Interviewer: What is the target?

Designer: A Caulobacter DNA-binding protein of the MmcQ/YjbR family, or possibly one domain of it. The binder is a nanobody of 125 residues.

Interviewer: The target sequence is: MTEAELRALALSLPETLEVPHFPTASFRVRGKIYLTIGEGRDDTPAVLRLPAHIQEAVLQSDADTAESVGGYWGRMGWTRFFIERMENEKLADLVRLAWRQVAPKKLISGGAG

The starting nanobody is: QVQLVETGGGLVQAGGSLRLSCAASGRTSGINFMAWFRQAPGTEREFVALISRGGETKYADSVKGRFVISRDNDKNMAYLQMNSLKSEDTAIYYCGAVSYWASDDYGNLGQWDYWGQGTQVTVSS

Structure prediction before any mutation:
């Protein structure tokens, strides 16, 4: 998935707004960040906030395409992705999971994915 | 895994200048932000300035126009040029570093991964 495709996917999710987040672009629902793009690295342009059990599974199964950001934020589930190395549908599912972490329950109550 | 060492502190007269240096060693390739904080006696450690790997900067309002942060990524160094120093700038200055940041509040000390030992700056009136 390209950076432009990732941005388009995020902006398609309910109530997602793109907000500058020095030095990155952030994608938020009601002020809560779930995705940042543009860390200044050529091969890891995106970071997602994941539930702890999902982060653990991804780091085990996709170690060549994903890594923890480390430190405090890494322990809180923030995970860096080499988005052009990962299969598009898998990354899209992870973006939706990150969005669900911050979305109001009314937006997710119908099993929307 | 990352060590930070500050140098350049000392005694200086009000209106004078001082340059602090922070040397990073160890696993430095993952460091995105380097920052300066300061702590005066009886106060909490407070944010002064930060700089990203790409050179983008932020400053506390109290130091804007007087202090300049810079870095040399090849040498793993950050610098704080302090001009027009005032007695209220007297503090221990700490270098901080972190690999990623997902908050609008850079002053949350527990979210910074690495700290130096600090260097004393004393501004005499």
């Amino acid at each position: 998935m390209t950076e432009a495709e990732l941005r388009a996917l995020a902006l398609s999710l309910p109530e997602t707004l793109e907000v500058p987040h020095f030095p990155t672009a952030s994608f938020r629902v009601r002020g809560k960040i779930y995705l940042t793009i543009g860390e200044g690295r050529d091969d890891t342009p995106a970071v997602l906030r994941l539930p702890a059990h999902i982060q653990e599974a991804v780091l085990q199964s996709d170690a060549d395409t994903a890594e923890s950001v480390g430190g405090y934020w890494g322990r809180m589930g923030w995970t860096r992705f080499f988005i052009e190395r990962m299969e598009n549908e898998k990354l899209a599912d992870l973006v939706r999971l990150a969005w669900r972490q911050v979305a109001p329950k009314k937006l997710i109550s119908g099993g929307a994915g | 895994q990352v060590q930070l060492v500050e140098t350049g502190g000392g005694l200086v007269q009000a209106g004078g200048s001082l340059r602090l240096s922070c040397a990073a060693s160890g696993r430095t390739s993952g460091i995105n932000f380097m920052a300066w904080f300061r702590q005066a006696p009886g106060t909490e450690r407070e944010f002064v300035a930060l700089i990203s790997r790409g050179g983008e900067t932020k400053y506390a309002d109290s130091v804007k126009g007087r202090f300049v942060i810079s870095r040399d990524n090849d040498k793993n160094m950050a610098y704080l040029q302090m001009n027009s120093l005032k007695s209220e700038d007297t503090a221990i200055y700490y270098c901080g570093a972190v690999s990623y940041w997902a908050s609008d509040d850079y002053g949350n000390l527990g979210q910074w991964d690495y700290w130096g030992q600090g260097t004393q700056v004393t501004v005499s009136s």

Where do they meet?

Designer: The target's site includes Phe22, Pro23 and Val69 to Gly71 in loops, Tyr72 and Trp73 in a helix, and His21, Arg28, Thr36, Val47 and Trp78 on strands. The nanobody's CDR1 and CDR2 loops meet Phe22 and Pro23, while CDR3 covers the rest. Numbering runs sequentially along each chain, without an antibody scheme. All structures are modelled, and every effect on binding comes from a computed interface score rather than an experiment.

Interviewer: What happens with S99F and W101Q in CDR3?

Designer: The variant scores about level with the start, which stays the best design so far. The binder's Ser99 hydrogen-bonds to the backbone of target Val69, whereas phenylalanine rests against target Gly70. Glutamine at 101 keeps tryptophan's backbone bond to target His21 and its contact with target Trp73, to which it adds a hydrogen bond. Gains and losses may cancel.

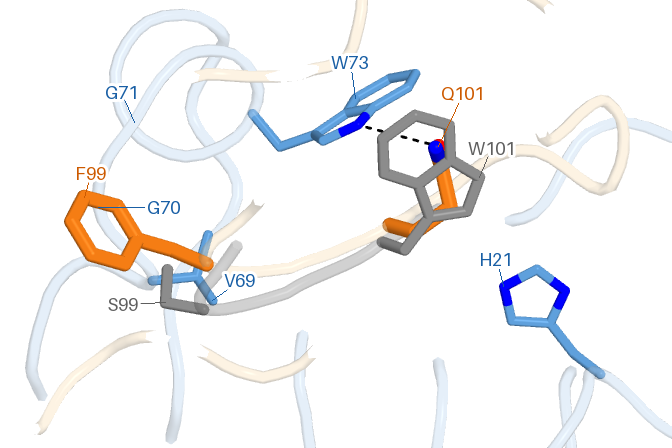
S99F and W101Q near target His21, Val69, Gly70 and Trp73, with old side chains gray, new ones orange and target residues blue. Throughout, dashed lines are the polar contacts of just the one model drawn; only those that persist from model to model count as bonds in the text.

Interviewer: And F33L in CDR1, with D104S in CDR3?

Designer: That pair is predicted to bind far worse. Phe33 lies against the target's Phe22 and Pro23, but leucine reaches only the proline. Asp104 has a salt bridge to target Arg28 and a hydrogen bond to target His21, which the short, neutral serine merely grazes. The binder's Trp101 loses its contacts too. The missing charge is a plausible cause, though the changes aren't separated.

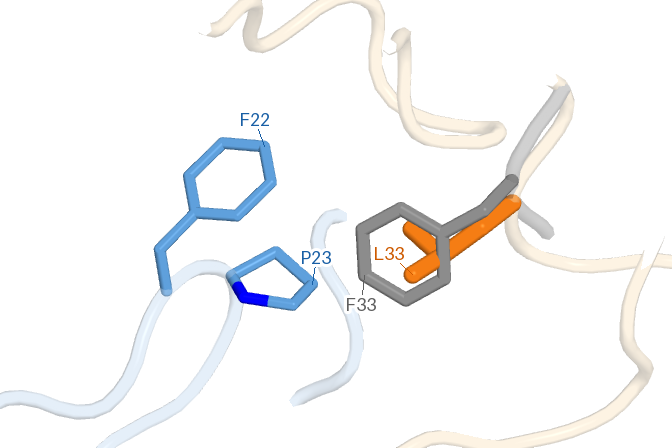
F33L beside target Phe22 and Pro23.

Interviewer: How about L50I in CDR2, with Y100N and W101R?

Designer: By the score it is far inferior, and the model cannot place it reliably. In the start, Leu50 touches target Phe22. Tyr100 nestles among the target's Val47, Val69, Trp73 and Trp78, hydrogen-bonding to Thr36. Replacing this ring and its neighbour Trp101 with polar side chains probably suits that hydrophobic patch poorly.

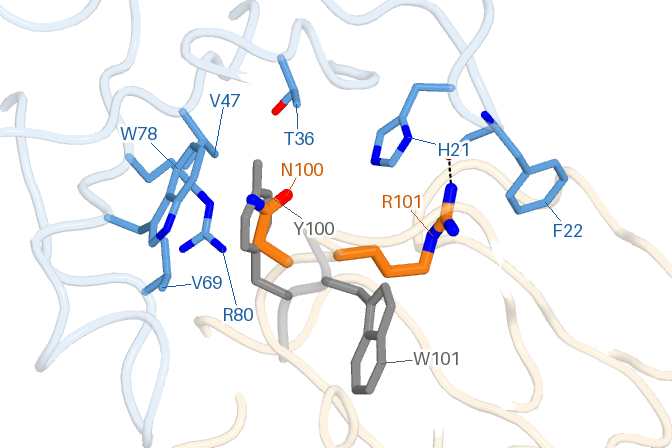
Y100N and W101R, with target His21, Thr36, Val47, Val69 and Trp78.

Interviewer: What do S103D and Q111R do in CDR3?

Designer: Together they are predicted to bind better, giving a new best design so far. Aspartate keeps serine's contact with target Trp73 and gains a backbone hydrogen bond to target His21. Arginine, like glutamine, lies along the target's Tyr72 and Trp73. Its flat, positive end often suits aromatic rings, but either change could be responsible.

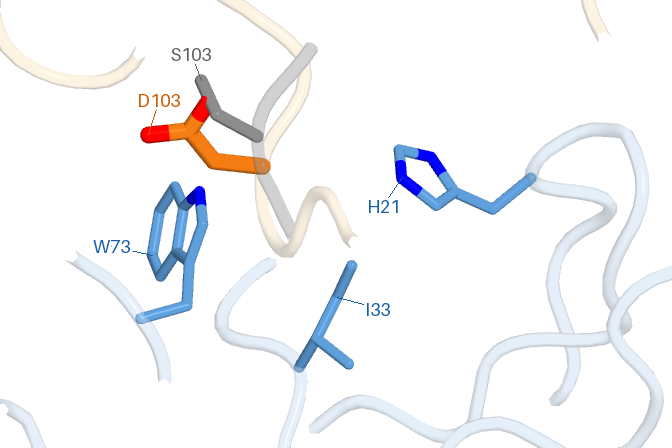
S103D with target His21, Ile33 and Trp73.

Interviewer: Building on that, what about E56D, Y100I and D113E?

Designer: Predicted binding gets worse. In CDR2, aspartate at 56 still touches the target's Phe22 and Pro23. Isoleucine at 100 retains the hydrophobic contacts but has no hydroxyl for target Thr36. The longer glutamate at 113 bonds to the backbone of target Gly70 instead of Tyr72, and the binder's Ser99 and Asp103 lose their hydrogen bonds. Hydrophobic contact alone may be insufficient here.

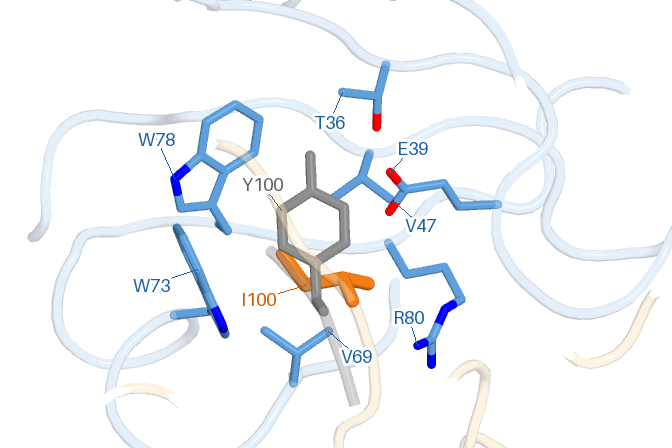
Y100I among target Thr36, Val47, Val69, Trp73 and Trp78.

Interviewer: And G30K alone, in CDR1?

Designer: The score is essentially unchanged, so glycine stays. It has no lasting contact with the target, while lysine forms a salt bridge to target Glu67. Meanwhile the binder's Asp103 loses its backbone bond. That may offset the gain, or the bridge may be worth little against competition from water.

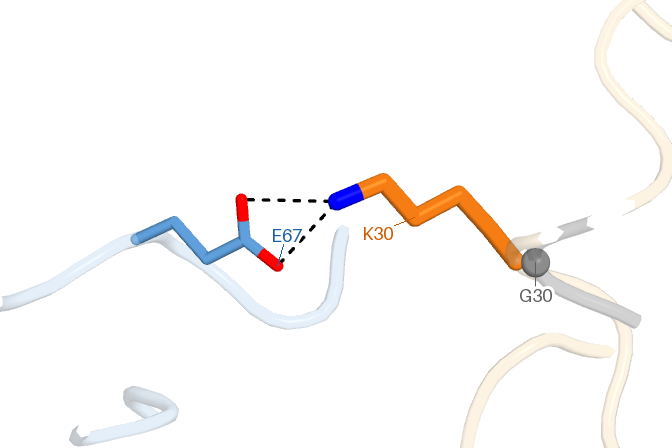
G30K with target Glu67.

Interviewer: What comes of S99D, Y100R and A102L in CDR3?

Designer: This variant is inferior by the score. Aspartate at 99 trades the bond to target Val69 for one to Gly70 and a salt bridge with Arg80. Leucine at 102 adds target Val47 to alanine's contacts with Trp73 and Trp78. Arginine at 100 still bonds to target Thr36, but loses much of tyrosine's hydrophobic contact and brings positive charge near target Arg80. Those costs seem to outweigh the additions.

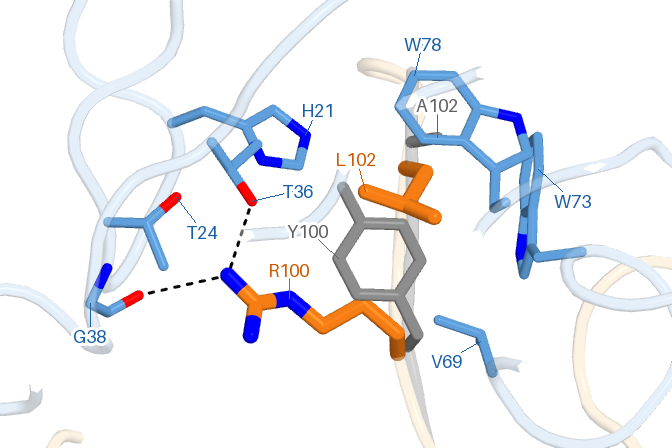
Y100R and A102L near target Thr36, Val69, Trp73 and Trp78.

Interviewer: How do E56N and R111P fare?

Designer: They are predicted to bind far worse, and no dependable complex emerges. Glu56 had lain against the target's Phe22 and Pro23, and Arg111 against its Tyr72 and Trp73. Proline lacks arginine's reach and restricts the backbone, so it may distort CDR3, though asparagine could contribute too.

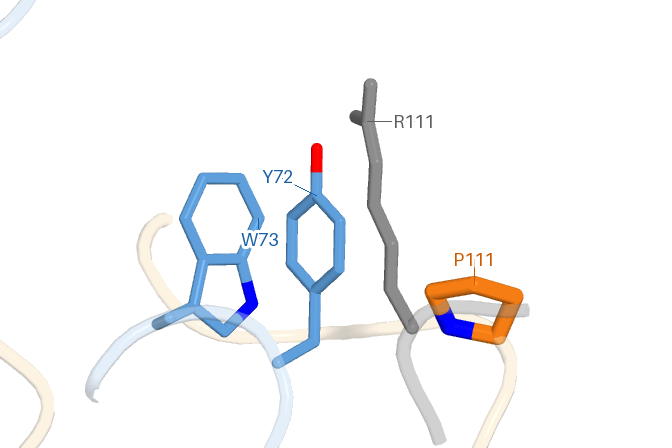
R111P, with the variant laid onto the earlier design's pose, beside target Tyr72 and Trp73.

Interviewer: What about D104Y by itself?

Designer: It scores as inferior to the best design so far. Tyrosine hydrogen-bonds to the target's His21 and Arg28, but cannot reproduce aspartate's salt bridge. The binder's Asp103 and Asp113 also lose hydrogen bonds. Lost charge or added bulk could explain it.

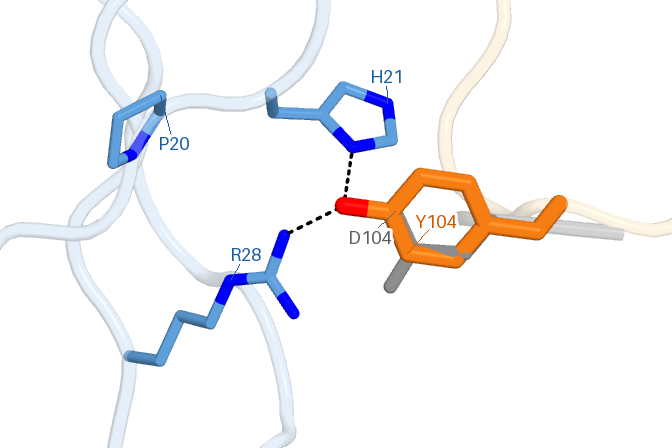
D104Y with target Pro20, His21 and Arg28.

Interviewer: And D104N?

Designer: Asparagine is also predicted to bind worse. It is close to aspartate in size and keeps the hydrogen bond to target His21, yet the salt bridge to target Arg28 is gone. That points to negative charge as what matters, consistent with the serine and tyrosine variants.

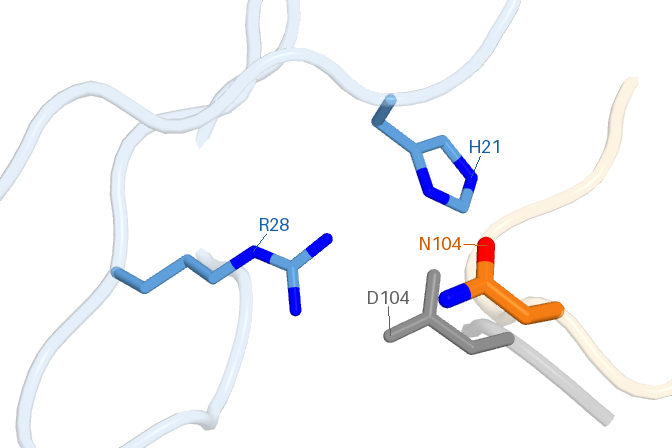
D104N with target His21 and Arg28.

Interviewer: What is the effect of R111Y with D113G?

Designer: The prediction is for worse binding. Tyrosine still lies against the target's Tyr72 and Trp73, but glycine gives up aspartate's hydrogen bond to the Tyr72 backbone, and the binder's Asp103 loses its backbone bond. Removing an anchor while adding flexibility may loosen the loop.

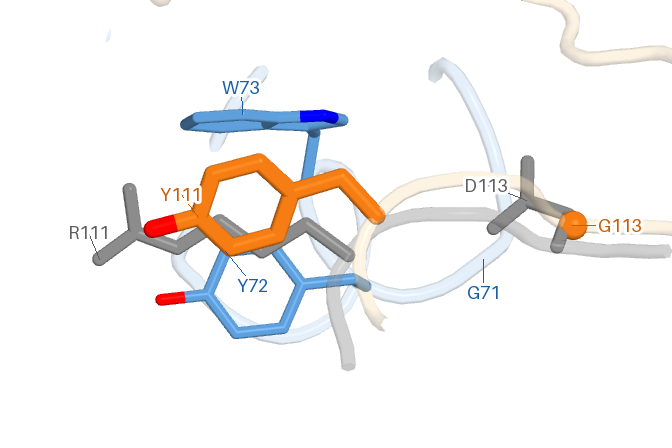
R111Y and D113G near target Gly71, Tyr72 and Trp73.

Interviewer: How about F33L together with S52N and R53Y in CDR2?

Designer: This combination is superior by the score and becomes the best design so far. Leucine at 33 now touches target Phe22 but not Pro23. Where serine touched only that proline, asparagine at 52 contacts both and hydrogen-bonds to the Phe22 backbone. Tyrosine at 53 brushes target Gly40, where arginine had no steady partner. Asparagine is an appealing explanation, though it isn't isolated. Leucine is evidently tolerable in this setting, as is another loss of the binder's Asp103 backbone bond.

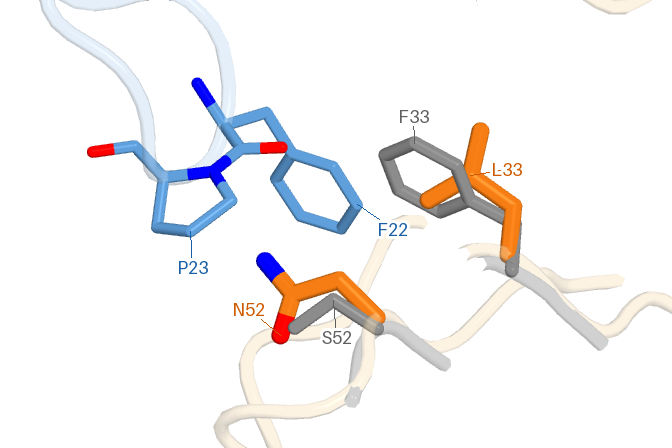
S52N and F33L beside target Phe22 and Pro23.

Interviewer: From there, what does V98N do in CDR3?

Designer: It is predicted to bind better and is carried forward. Valine makes no consistent contact with the target, and asparagine only skims its Trp73. The contacts don't explain the gain; an effect on loop shape is one possibility.

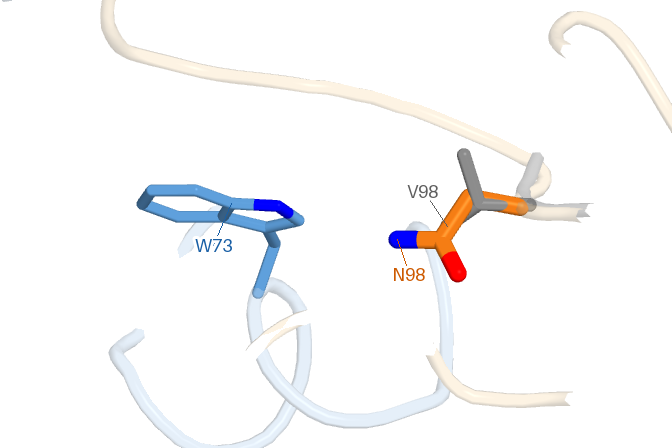
V98N near target Trp73.

Interviewer: And K58F in CDR2, with N98F?

Designer: The result is far inferior by the score, with no trustworthy placement on the target. Lys58 had rested against target Phe22, and Asn98 sat at the edge of target Trp73. Bulky rings might crowd the interface or reshape the loops, but I can't tell which change does the harm.

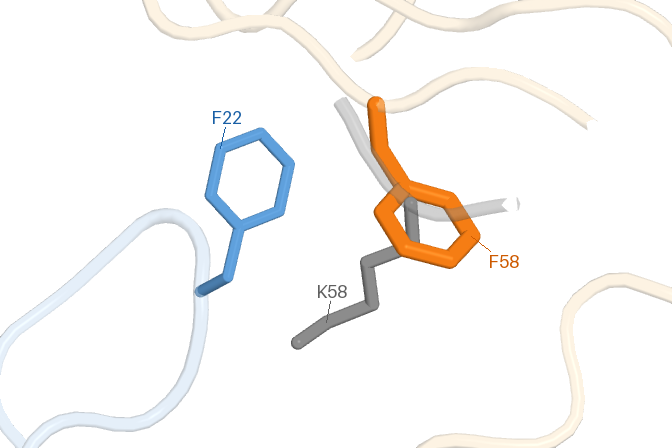
K58F with target Phe22.

Interviewer: What about N52S with K58H?

Designer: That variant is predicted to bind worse. Serine still touches the target's Phe22 and Pro23 but loses asparagine's bond to the backbone. Histidine hardly reaches Phe22, which lysine's long chain lay against. The binder's Tyr106 picks up a bond to that backbone, apparently without compensating.

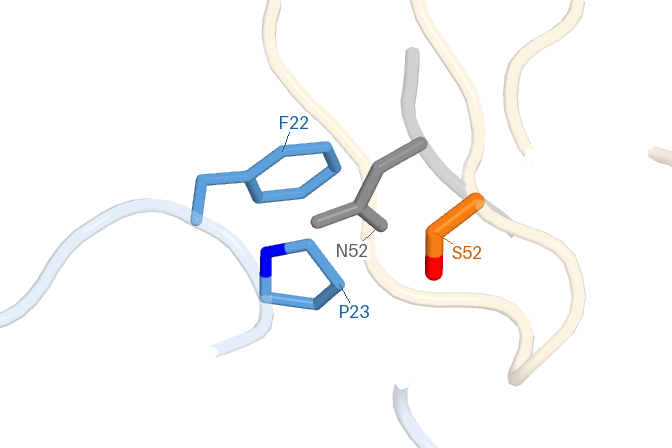
N52S beside target Phe22 and Pro23.

Interviewer: And D103N with G110Q in CDR3?

Designer: The score rates it inferior. Asparagine keeps aspartate's contact with target Trp73, glutamine only grazes target Tyr72 as glycine did, and the binder's Arg111 even gains a hydrogen bond to that tyrosine. The contacts leave the decline unexplained, though losing aspartate's charge or glycine's flexibility might matter.

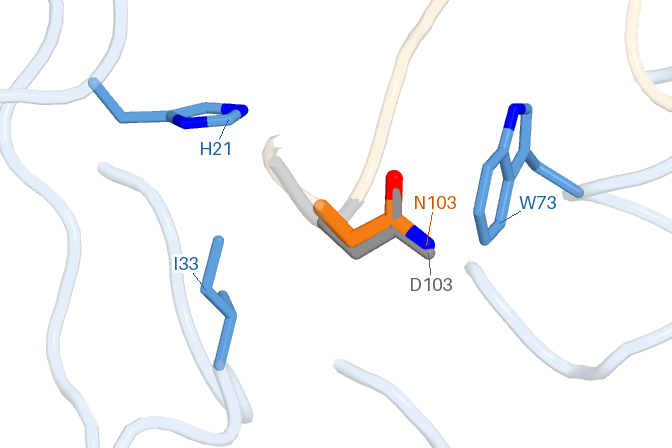
D103N with target His21, Ile33 and Trp73.

Interviewer: Which design comes out best overall?

Designer: The one carrying F33L, S52N, R53Y, V98N, S103D and Q111R, which is predicted to bind far better than the start, with a confidently modelled interface.

Its sequence is: QVQLVETGGGLVQAGGSLRLSCAASGRTSGINLMAWFRQAPGTEREFVALINYGGETKYADSVKGRFVISRDNDKNMAYLQMNSLKSEDTAIYYCGANSYWADDDYGNLGRWDYWGQGTQVTVSS

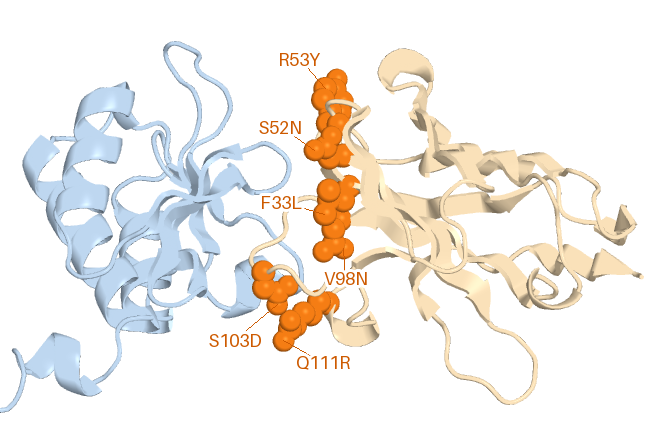
The whole final complex, with the target pale blue, the binder pale orange and side chains that differ from the start as orange spheres.

Interviewer: So what does this target want from a binder?

Designer: The predictions favor close packing around its Phe22 and Pro23, supplied by the binder's Leu33, Leu50, Asn52, Glu56 and Lys58, with asparagine also bonding to the target backbone. In CDR3, they favor tyrosine at 100, combining a ring for the hydrophobic patch with a hydroxyl for target Thr36. The binder's Trp101, Ala102, Asp103 and Arg111 surround target Trp73, while its Ser99 and Asp113 bond to nearby backbone. The clearest evidence comes from single changes, which favor asparagine over valine at 98 and a negative charge at 104, facing target Arg28.

They argue against neutralizing that charge and, less certainly because the changes came in groups, against replacing Tyr100, or using proline at 111, glycine at 113 or rings at 58. An extra contact alone is no guarantee of better predicted binding.